# Tuning a minibinder against an archaeal DNA methyltransferase

The target is methylated-DNA--protein-cysteine methyltransferase from Archaea.

Target sequence: MQGEHIHTYMTAIGMVSICSDGHSVTAVYLPCENLPAMEDREDDITSQASEEIDEYLSGRRKKFDVPVYQDGTEFQMDVWDAVCAIPYGKTATYGEIAETIGRPGASRAVGTACGLNRIPLIIPCHRVVPKDGTGNYAGGRALKIRLLTIEKEYR

Starting binder: MSLERFLKVMFEMFLFYFKMFEDLEKDDDITEEEIIETFIKYLKNMYEKAEEFKKEQEEKLEEEEKQ

Predicted complex (target, then binder):
């Protein structure tokens, strides 16, 4: 199994770091997040992801083509799959995600799983919101609001 | 990185952050404290990038002086 490596790119939101196992994106670190101790190496995966993120942030891209992989519990992976299914420019509540995965009443656990998403932007956890308001986000509320506004503008 | 490219990236970052603050001013959910906190966070981010660029330019000049 090929080891993971990380490469950092300058984007419209600042320094974004992308982890790759050589086949898939395994993590995206937003600005101001602590980075893991990992070999710094650019590959085709980190390069593709950075290009797609730049396109997304400018409103030119609605779907990511770069492969992703994120390991977790069966529940967590079900949540992340359901989050990936939320269309660009749309949102879902935590309760709606819970129902989609066959676990009605698990909205709080869905929120926890969303917070554990290590591949933000590409796995679009910013599209999951509480019934009222915007909610929290790994990149902060301001970024979450901006991403949702961009998506409404360009849908 | 050239100075021109650096300034272009800083300008793009500033515009993105500016739009984020426009969004925040319209959001009923967000407090004045959150807005100020966010502003400070992004100012620090821009400052750190400028310091990195300055350090890179100083290192580049030192290497050129060895020739």
């Amino acid at each position: 199994m090929q080891g993971e490596h990380i490469h950092t790119y300058m984007t419209a939101i600042g320094m974004v770091s992308i982890c790759s196992d050589g086949h898939s994106v395994t993590a995206v670190y937003l600005p101001c997040e602590n980075l893991p101790a990992m070999e710094d190496r650019e590959d085709d995966i980190t390069s593709q992801a950075s290009e797609e993120i730049d396109e997304y942030l400018s409103g030119r891209r609605k779907k990511f083509d770069v492969p992703v992989y994120q390991d977790g519990t069966e529940f967590q992976m079900d949540v992340w799959d359901a989050v990936c299914a939320i269309p660009y420019g749309k949102t879902a509540t935590y309760g709606e995600i819970a129902e989609t995965i066959g676990r009605p009443g698990a909205s709080r656990a869905v929120g926890t799983a969303c917070g554990l998403n290590r591949i933000p932007l590409i796995i679009p956890c910013h599209r999951v919101v509480p019934k009222d308001g915007t909610g929290n986000y790994a990149g902060g509320r301001a970024l979450k609001i901006r991403l949702l506004t961009i998506e409404k503008e360009y849908r | 990185m050239s100075l021109e490219r650096f300034l272009k990236v800083m300008f793009e970052m500033f515009l993105f952050y500016f739009k984020m603050f426009e969004d925040l001013e319209k959001d009923d959910d967000i407090t004045e404290e959150e807005i100020i906190e966010t502003f400070i966070k992004y100012l620090k981010n821009m400052y750190e990038k400028a310091e990195e660029f300055k350090k890179e330019q100083e290192e580049k000049l030192e290497e050129e002086e060895k020739q």

Every structure and outcome here is a computer prediction, and none has been confirmed by experiment.

## The binder's connecting loop and its flanking helices

Let's begin with I30L. Carrying this mutation, the binder is predicted to bind less well than the incumbent, our starting design. Ile30 sits in the loop between the binder's helices and only grazes the target's Arg141. With leucine there, the complex can't be modelled reliably. So faint a contact doesn't explain the loss, though the loop may be sensitive to side-chain shape.

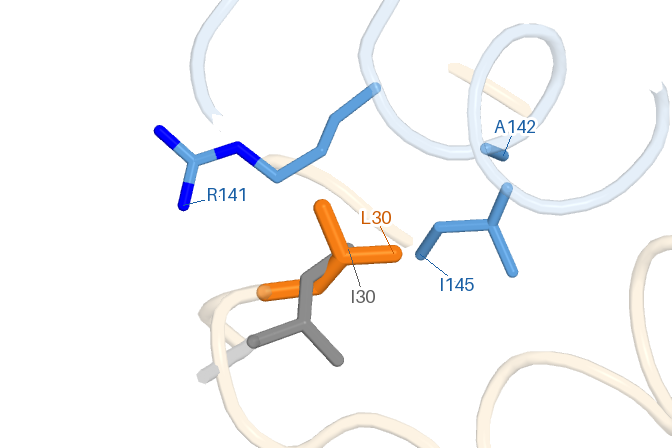
I30L near the target's Arg141, Ala142 and Ile145, with the old side chain gray, the new one orange and target residues blue. These views use one predicted model apiece and draw its polar contacts as dashes; the text counts only contacts that most of the models share.

Swapping in F16A/I30K is expected to leave a far weaker binder, again without a trustworthy placement. Phe16, on the binder's first helix, nestles among the target's Ala12, Ile13, Leu57, Leu143, Arg146 and Ile150. Alanine would leave that largely hydrophobic pocket unfilled, while lysine at 30 brings positive charge near the target's Arg141. Either could hurt, and we can't separate them.

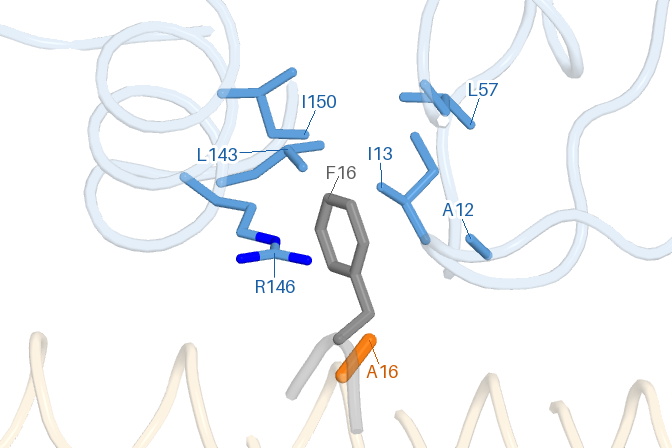
F16A among the target's Ala12, Ile13, Leu57, Leu143, Arg146 and Ile150.

For the K41E variant, we'd expect weaker binding than the incumbent's. Lys41, on the binder's second helix, rests against the target's Cys32. Glutamate shortens the side chain and reverses its charge, and the model finds no dependable arrangement. Perhaps a carboxylate is unwelcome here.

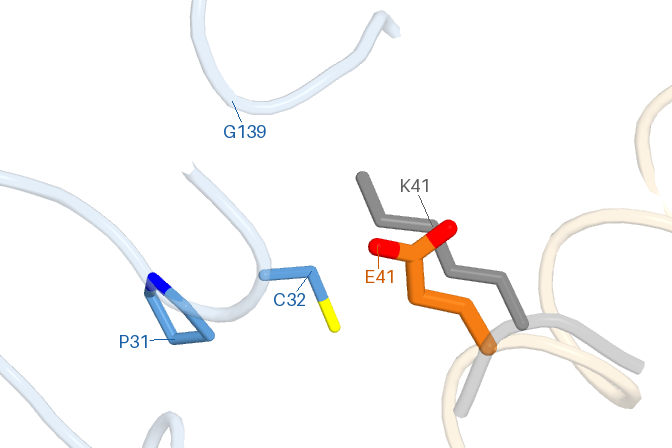
K41E beside the target's Pro31, Cys32 and Gly139.

The bottom line on Y17N/I30S is poorer predicted binding. Tyr17, on the binder's first helix, leans on the target's Ile13 and hydrogen-bonds to its backbone. Asparagine lacks that reach and ring surface, and serine strips hydrophobic bulk from the binder's loop. The docking becomes uncertain, and we can't blame either mutation alone.

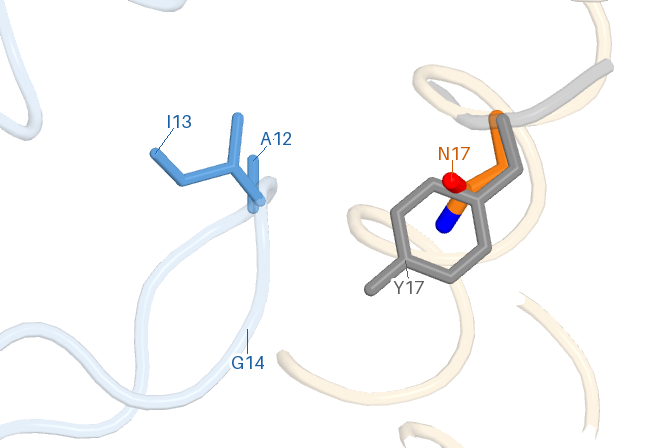
Y17N next to the target's Ala12, Ile13 and Gly14.

Once E34D is introduced, the modelled interaction persists essentially unaltered. On the binder's second helix, Glu34 hardly reaches the target's Arg141, whereas aspartate forms a salt bridge with it. That helix also gains contacts with the target's Ala142, Gly139 and Cys32, but the binder gives up some with Met10 and Met15. These changes may cancel, and the starting design remains the incumbent.

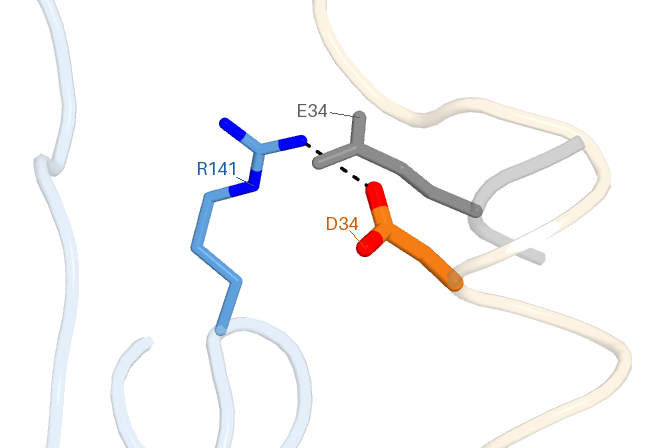
E34D with the target's Arg141.

## Facing the target from Met10 to Met15

Here's the takeaway for M13S: predicted binding improves greatly. Met13, on the binder's first helix, lies against the target's Gly14. Serine instead tucks against the target's Ala12 and hydrogen-bonds to the backbone of Thr11 and Ala12. The binder's Asn45 and Lys49 also find backbone partners along this target loop, although its Asp27 loses a salt bridge to Arg141 and its Lys41 leaves Cys32.

Why might a smaller residue help? Exposed backbone offers polar groups, and a compact hydroxyl side chain can plausibly satisfy them while letting both helices settle close. This variant becomes the incumbent.

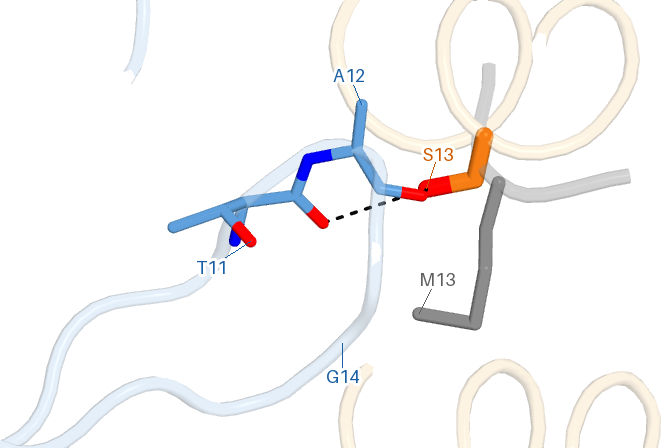
M13S against the target's Thr11, Ala12 and Gly14.

Carrying K49M, the binder is predicted to improve on the incumbent. Lys49, on its second helix, lies across the target's Met10 and Met15 and hydrogen-bonds to the backbone of Thr11. Methionine forfeits that bond but keeps both methionine contacts and adds the target's Gly14. The binder's Val9 now reaches Thr11, while its Ser13 loses its bond there. A flexible, uncharged chain seems to suit this greasy patch, and we carry K49M forward.

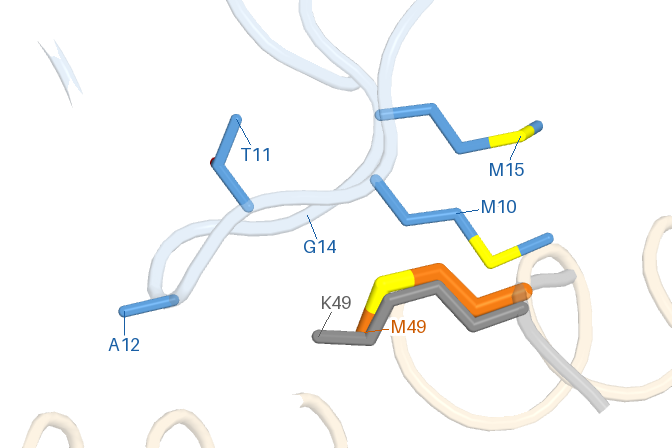
K49M by the target's Met10, Thr11, Ala12, Gly14 and Met15.

Swapping in V9I should leave an about equally good binder, according to the prediction. At this position on the binder's first helix, valine and isoleucine both touch the target's Met10 and Thr11. The extra carbon finds no new partner, and we keep valine.

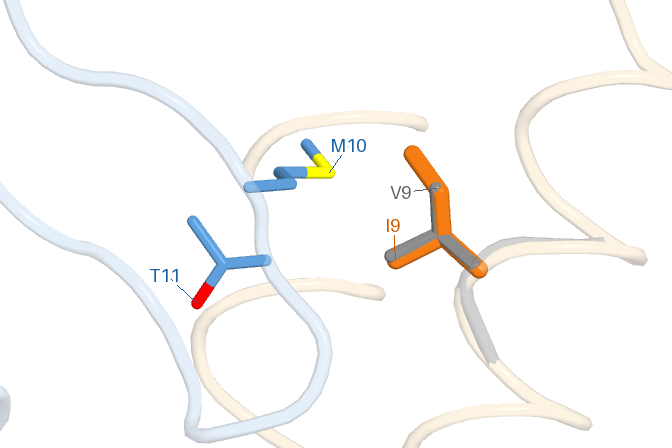
V9I beside the target's Met10 and Thr11.

## The target's Arg141 helix and Met10 strand

For the L24F variant, we'd expect binding to fall below the incumbent's. Leu24, on the binder's first helix, meets the target's Ala142, and phenylalanine does too. But the binder's Thr38 loses its own contact with Ala142, and its Ile30 comes away from the target's Arg141. The ring may be too bulky, holding its neighbours off the surface.

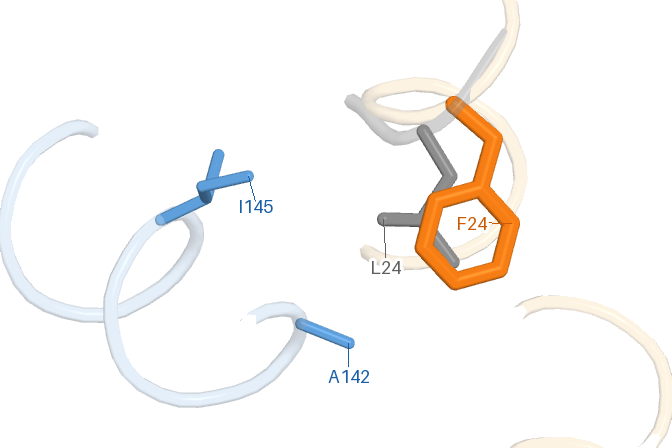
L24F near the target's Ala142 and Ile145.

With K19A, the bottom line is poorer computed binding. Lys19, on the binder's first helix, runs alongside the target's Arg146. You might think removing a positive charge beside arginine would help, and alanine does keep contact, even adding a hydrogen bond through its backbone. The contacts don't account for the decline, though lysine's long, flexible chain may offer a fit that a methyl group can't.

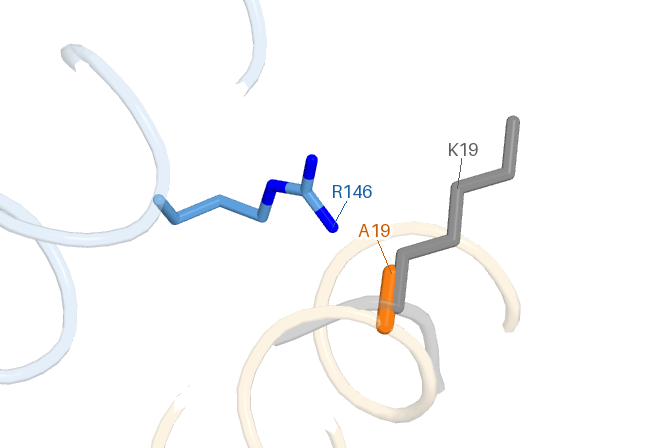
K19A alongside the target's Arg146.

Once M49I is introduced, the predicted interaction weakens. Isoleucine on the binder's second helix touches the same target residues as methionine: Met10, Gly14 and Met15. Elsewhere, though, the binder's Phe6, Val9 and Ile30 lose touch with the target's Met10, Thr11 and Arg141, respectively. Hydrophobicity alone appears insufficient, and a stiff side chain branching near the backbone may disturb the surrounding fit.

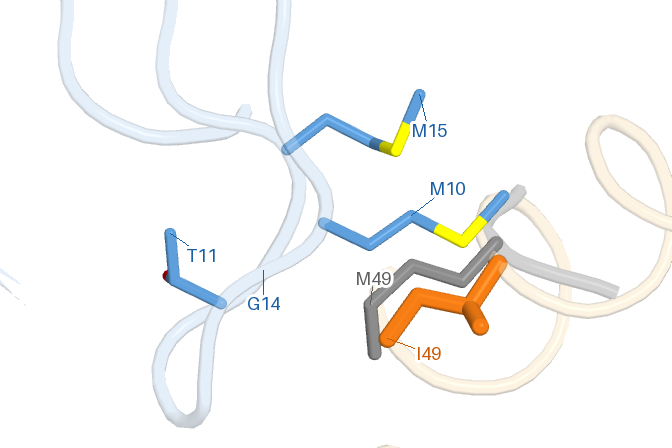
M49I against the target's Met10, Thr11, Gly14 and Met15.

The takeaway for D27Q is that expected binding holds roughly steady. Asp27, in the binder's loop, just brushes the target's Ile145, and the longer glutamine settles onto it. Meanwhile the binder's Asp29 trades a backbone hydrogen bond to the target's Arg141 for a salt bridge, and its Ile30 loses both Arg141 and Ile145. It looks like an even exchange, so the incumbent stays.

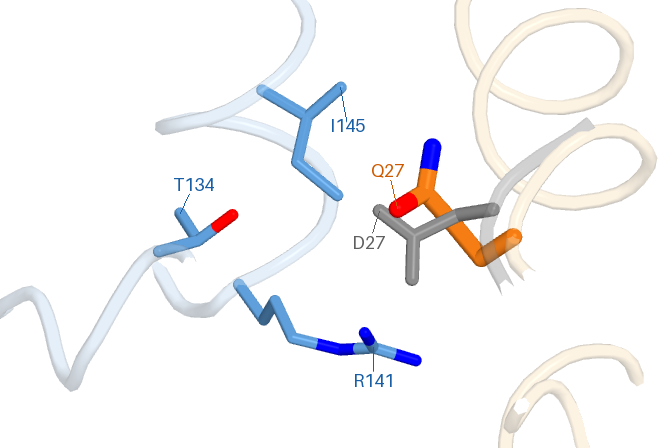
D27Q near the target's Thr134, Arg141 and Ile145.

Carrying K19Y, the binder is severely impaired in modelled binding relative to the incumbent. Tyrosine keeps lysine's contact with the target's Arg146 and adds a hydrogen bond through its backbone, while the binder's Lys41 regains the target's Cys32. Nothing there explains so large a drop. With both a small and an aromatic replacement faring worse, we can only infer that lysine's slender shape or its charge matters.

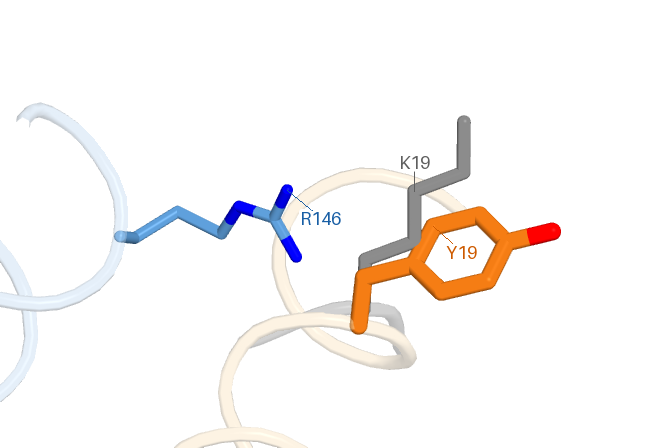
K19Y alongside the target's Arg146.

## Around the target's Cys32 and its Met10 to Met15 stretch

Swapping in K41Y is predicted to leave the binder about as good as before. In the incumbent, the binder's Lys41 hydrogen-bonds to the backbone of the target's Gly139. Tyrosine bonds to the backbone of the target's Pro31 instead and lays its ring against Pro31 and Cys32. Both are long hydrogen-bond donors, unlike glutamate, which may be why both serve. We retain lysine.

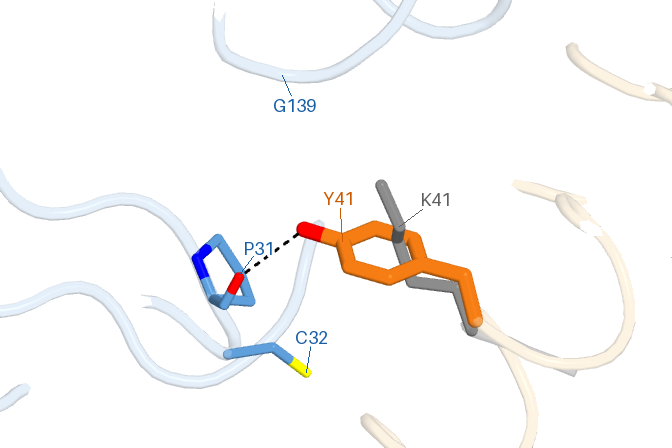
K41Y beside the target's Pro31, Cys32 and Gly139.

For the F6M variant, we'd expect weaker binding than the incumbent's. Phe6, early in the binder's first helix, presses against the target's Met10, whereas methionine makes no lasting contact with the target. Aromatic rings often pair well with methionine, and the broad, rigid ring probably holds this edge better than a mobile chain.

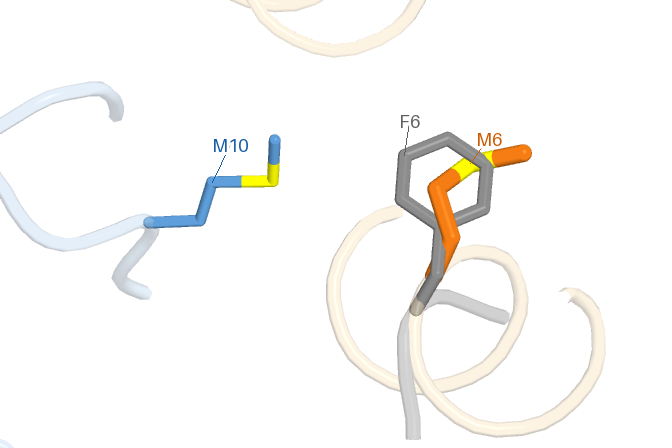
F6M near the target's Met10.

Our bottom line on S13T is poorer predicted binding. Threonine keeps serine's contact and backbone hydrogen bond with the target's Ala12, and even restores the bond to Thr11. The binder's Lys41 also picks up the target's Cys32. But its Val9 leaves Thr11, and its Asp29 and Ile30 let go of the target's Arg141. Recall that methionine also did worse than serine here: space seems tight enough that even an added methyl group shifts the binder.

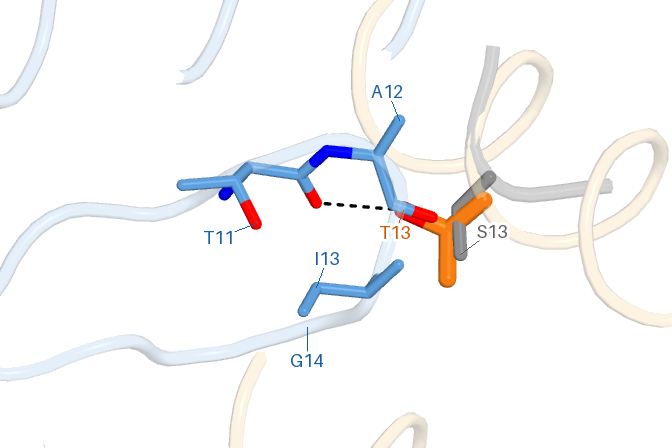
S13T against the target's Thr11, Ala12, Ile13 and Gly14.

Once N45V/E48D is introduced, the computed interaction strengthens. Both mutations lie on the binder's second helix. Asn45 hydrogen-bonds to the backbone of the target's Ile13 and rests on Gly14, whereas valine only skims Ile13, Gly14, Pro31 and Cys32. At binder position 48, either acid grazes the target's Met15, with aspartate also brushing Cys32, and the binder's Lys41 returns to Cys32.

These light contacts don't clearly explain the gain, though more compact side chains may let the helix seat better. We can't credit either mutation alone, and the pair joins the incumbent.

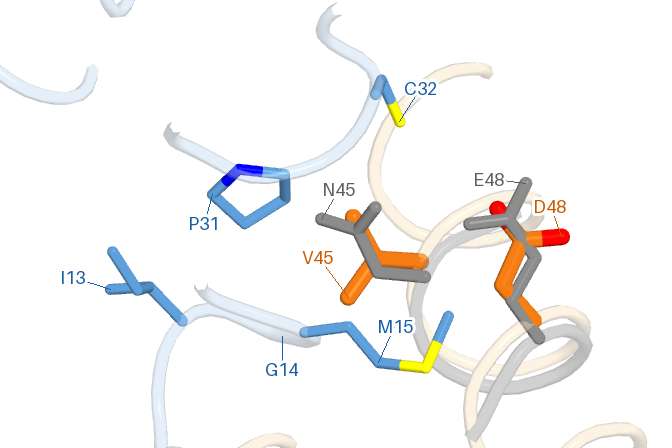
N45V/E48D near the target's Ile13, Gly14, Met15, Pro31 and Cys32.

Here's the takeaway for M1F/F16N: predicted binding deteriorates sharply. At the binder's amino terminus, phenylalanine touches the target's Met10 just as methionine does. Asparagine at binder position 16 hydrogen-bonds to the target's Arg146 and the backbone of Ala12, but gives up the ring's extensive hydrophobic packing. The binder's Asp23 also loses its salt bridge to Arg146, and its Ser13 and Ile30 shed contacts. The vacated pocket is the likelier cause, although the variant doesn't isolate it.

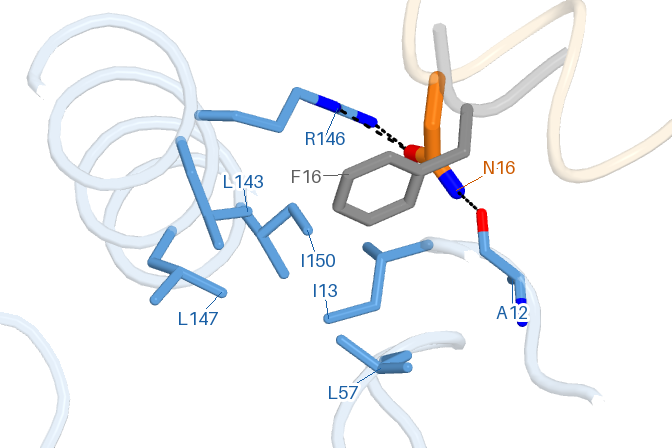
F16N among the target's Ala12, Ile13, Leu57, Leu143, Arg146, Leu147 and Ile150.

Carrying V9I, now on top of N45V/E48D, the binder is essentially unchanged from the incumbent in predicted binding. Isoleucine keeps valine's contact with the target's Met10 but loses Thr11. As before, the larger side chain seems to offer no advantage, and valine stays.

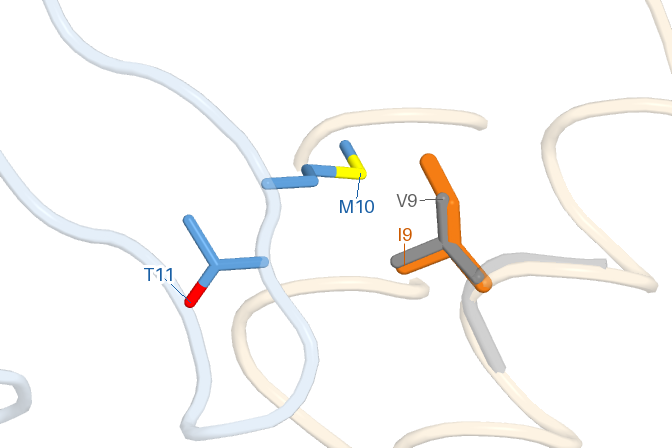
V9I with the target's Met10 and Thr11.

## The interface as a whole

The best design overall carries M13S/N45V/E48D/K49M. Its interface is modelled with confidence, and it is predicted to bind far better than the starting design.

Final binder: MSLERFLKVMFESFLFYFKMFEDLEKDDDITEEEIIETFIKYLKVMYDMAEEFKKEQEEKLEEEEKQ

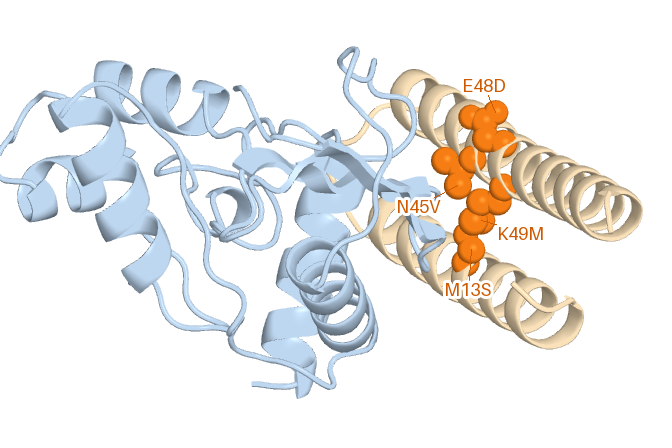
The whole final complex, with the target pale blue, the binder pale orange and the side chains that differ from the start as orange spheres.

So what does this target want? The predictions favor a large hydrophobic side chain at binder position 16, filling the pocket lined by the target's Ile13, Leu57, Leu143 and Ile150, with Tyr17 alongside bonding to the target's backbone. Our evidence for both comes from contacts and paired mutations. Further along, the binder's Met20 and Leu24 cover the target's Ala142, its Asp23 and Glu34 pair with the target's Arg146 and Arg141, and its Lys19 and Ile30 are best left alone.

Against the target's Thr11 and Ala12, the predictions favor a very small hydrogen-bonding residue, serine, at binder position 13. Around the target's Met10, they favor an aromatic ring at binder position 6, flexible methionine at 49, and either valine or isoleucine at 9. Near the target's Cys32, they favor a long hydrogen-bond donor at binder position 41, with Val45 and Asp48 taken together.

On the binder, the predictions argue against extra bulk at 13 or 24, isoleucine at 49, glutamate at 41, alanine or tyrosine at 19, and probably anything small or polar at 16. They also caution against chasing hydrogen bonds: several variants gain one yet are expected to bind less well, so always look at the fit of the whole interface.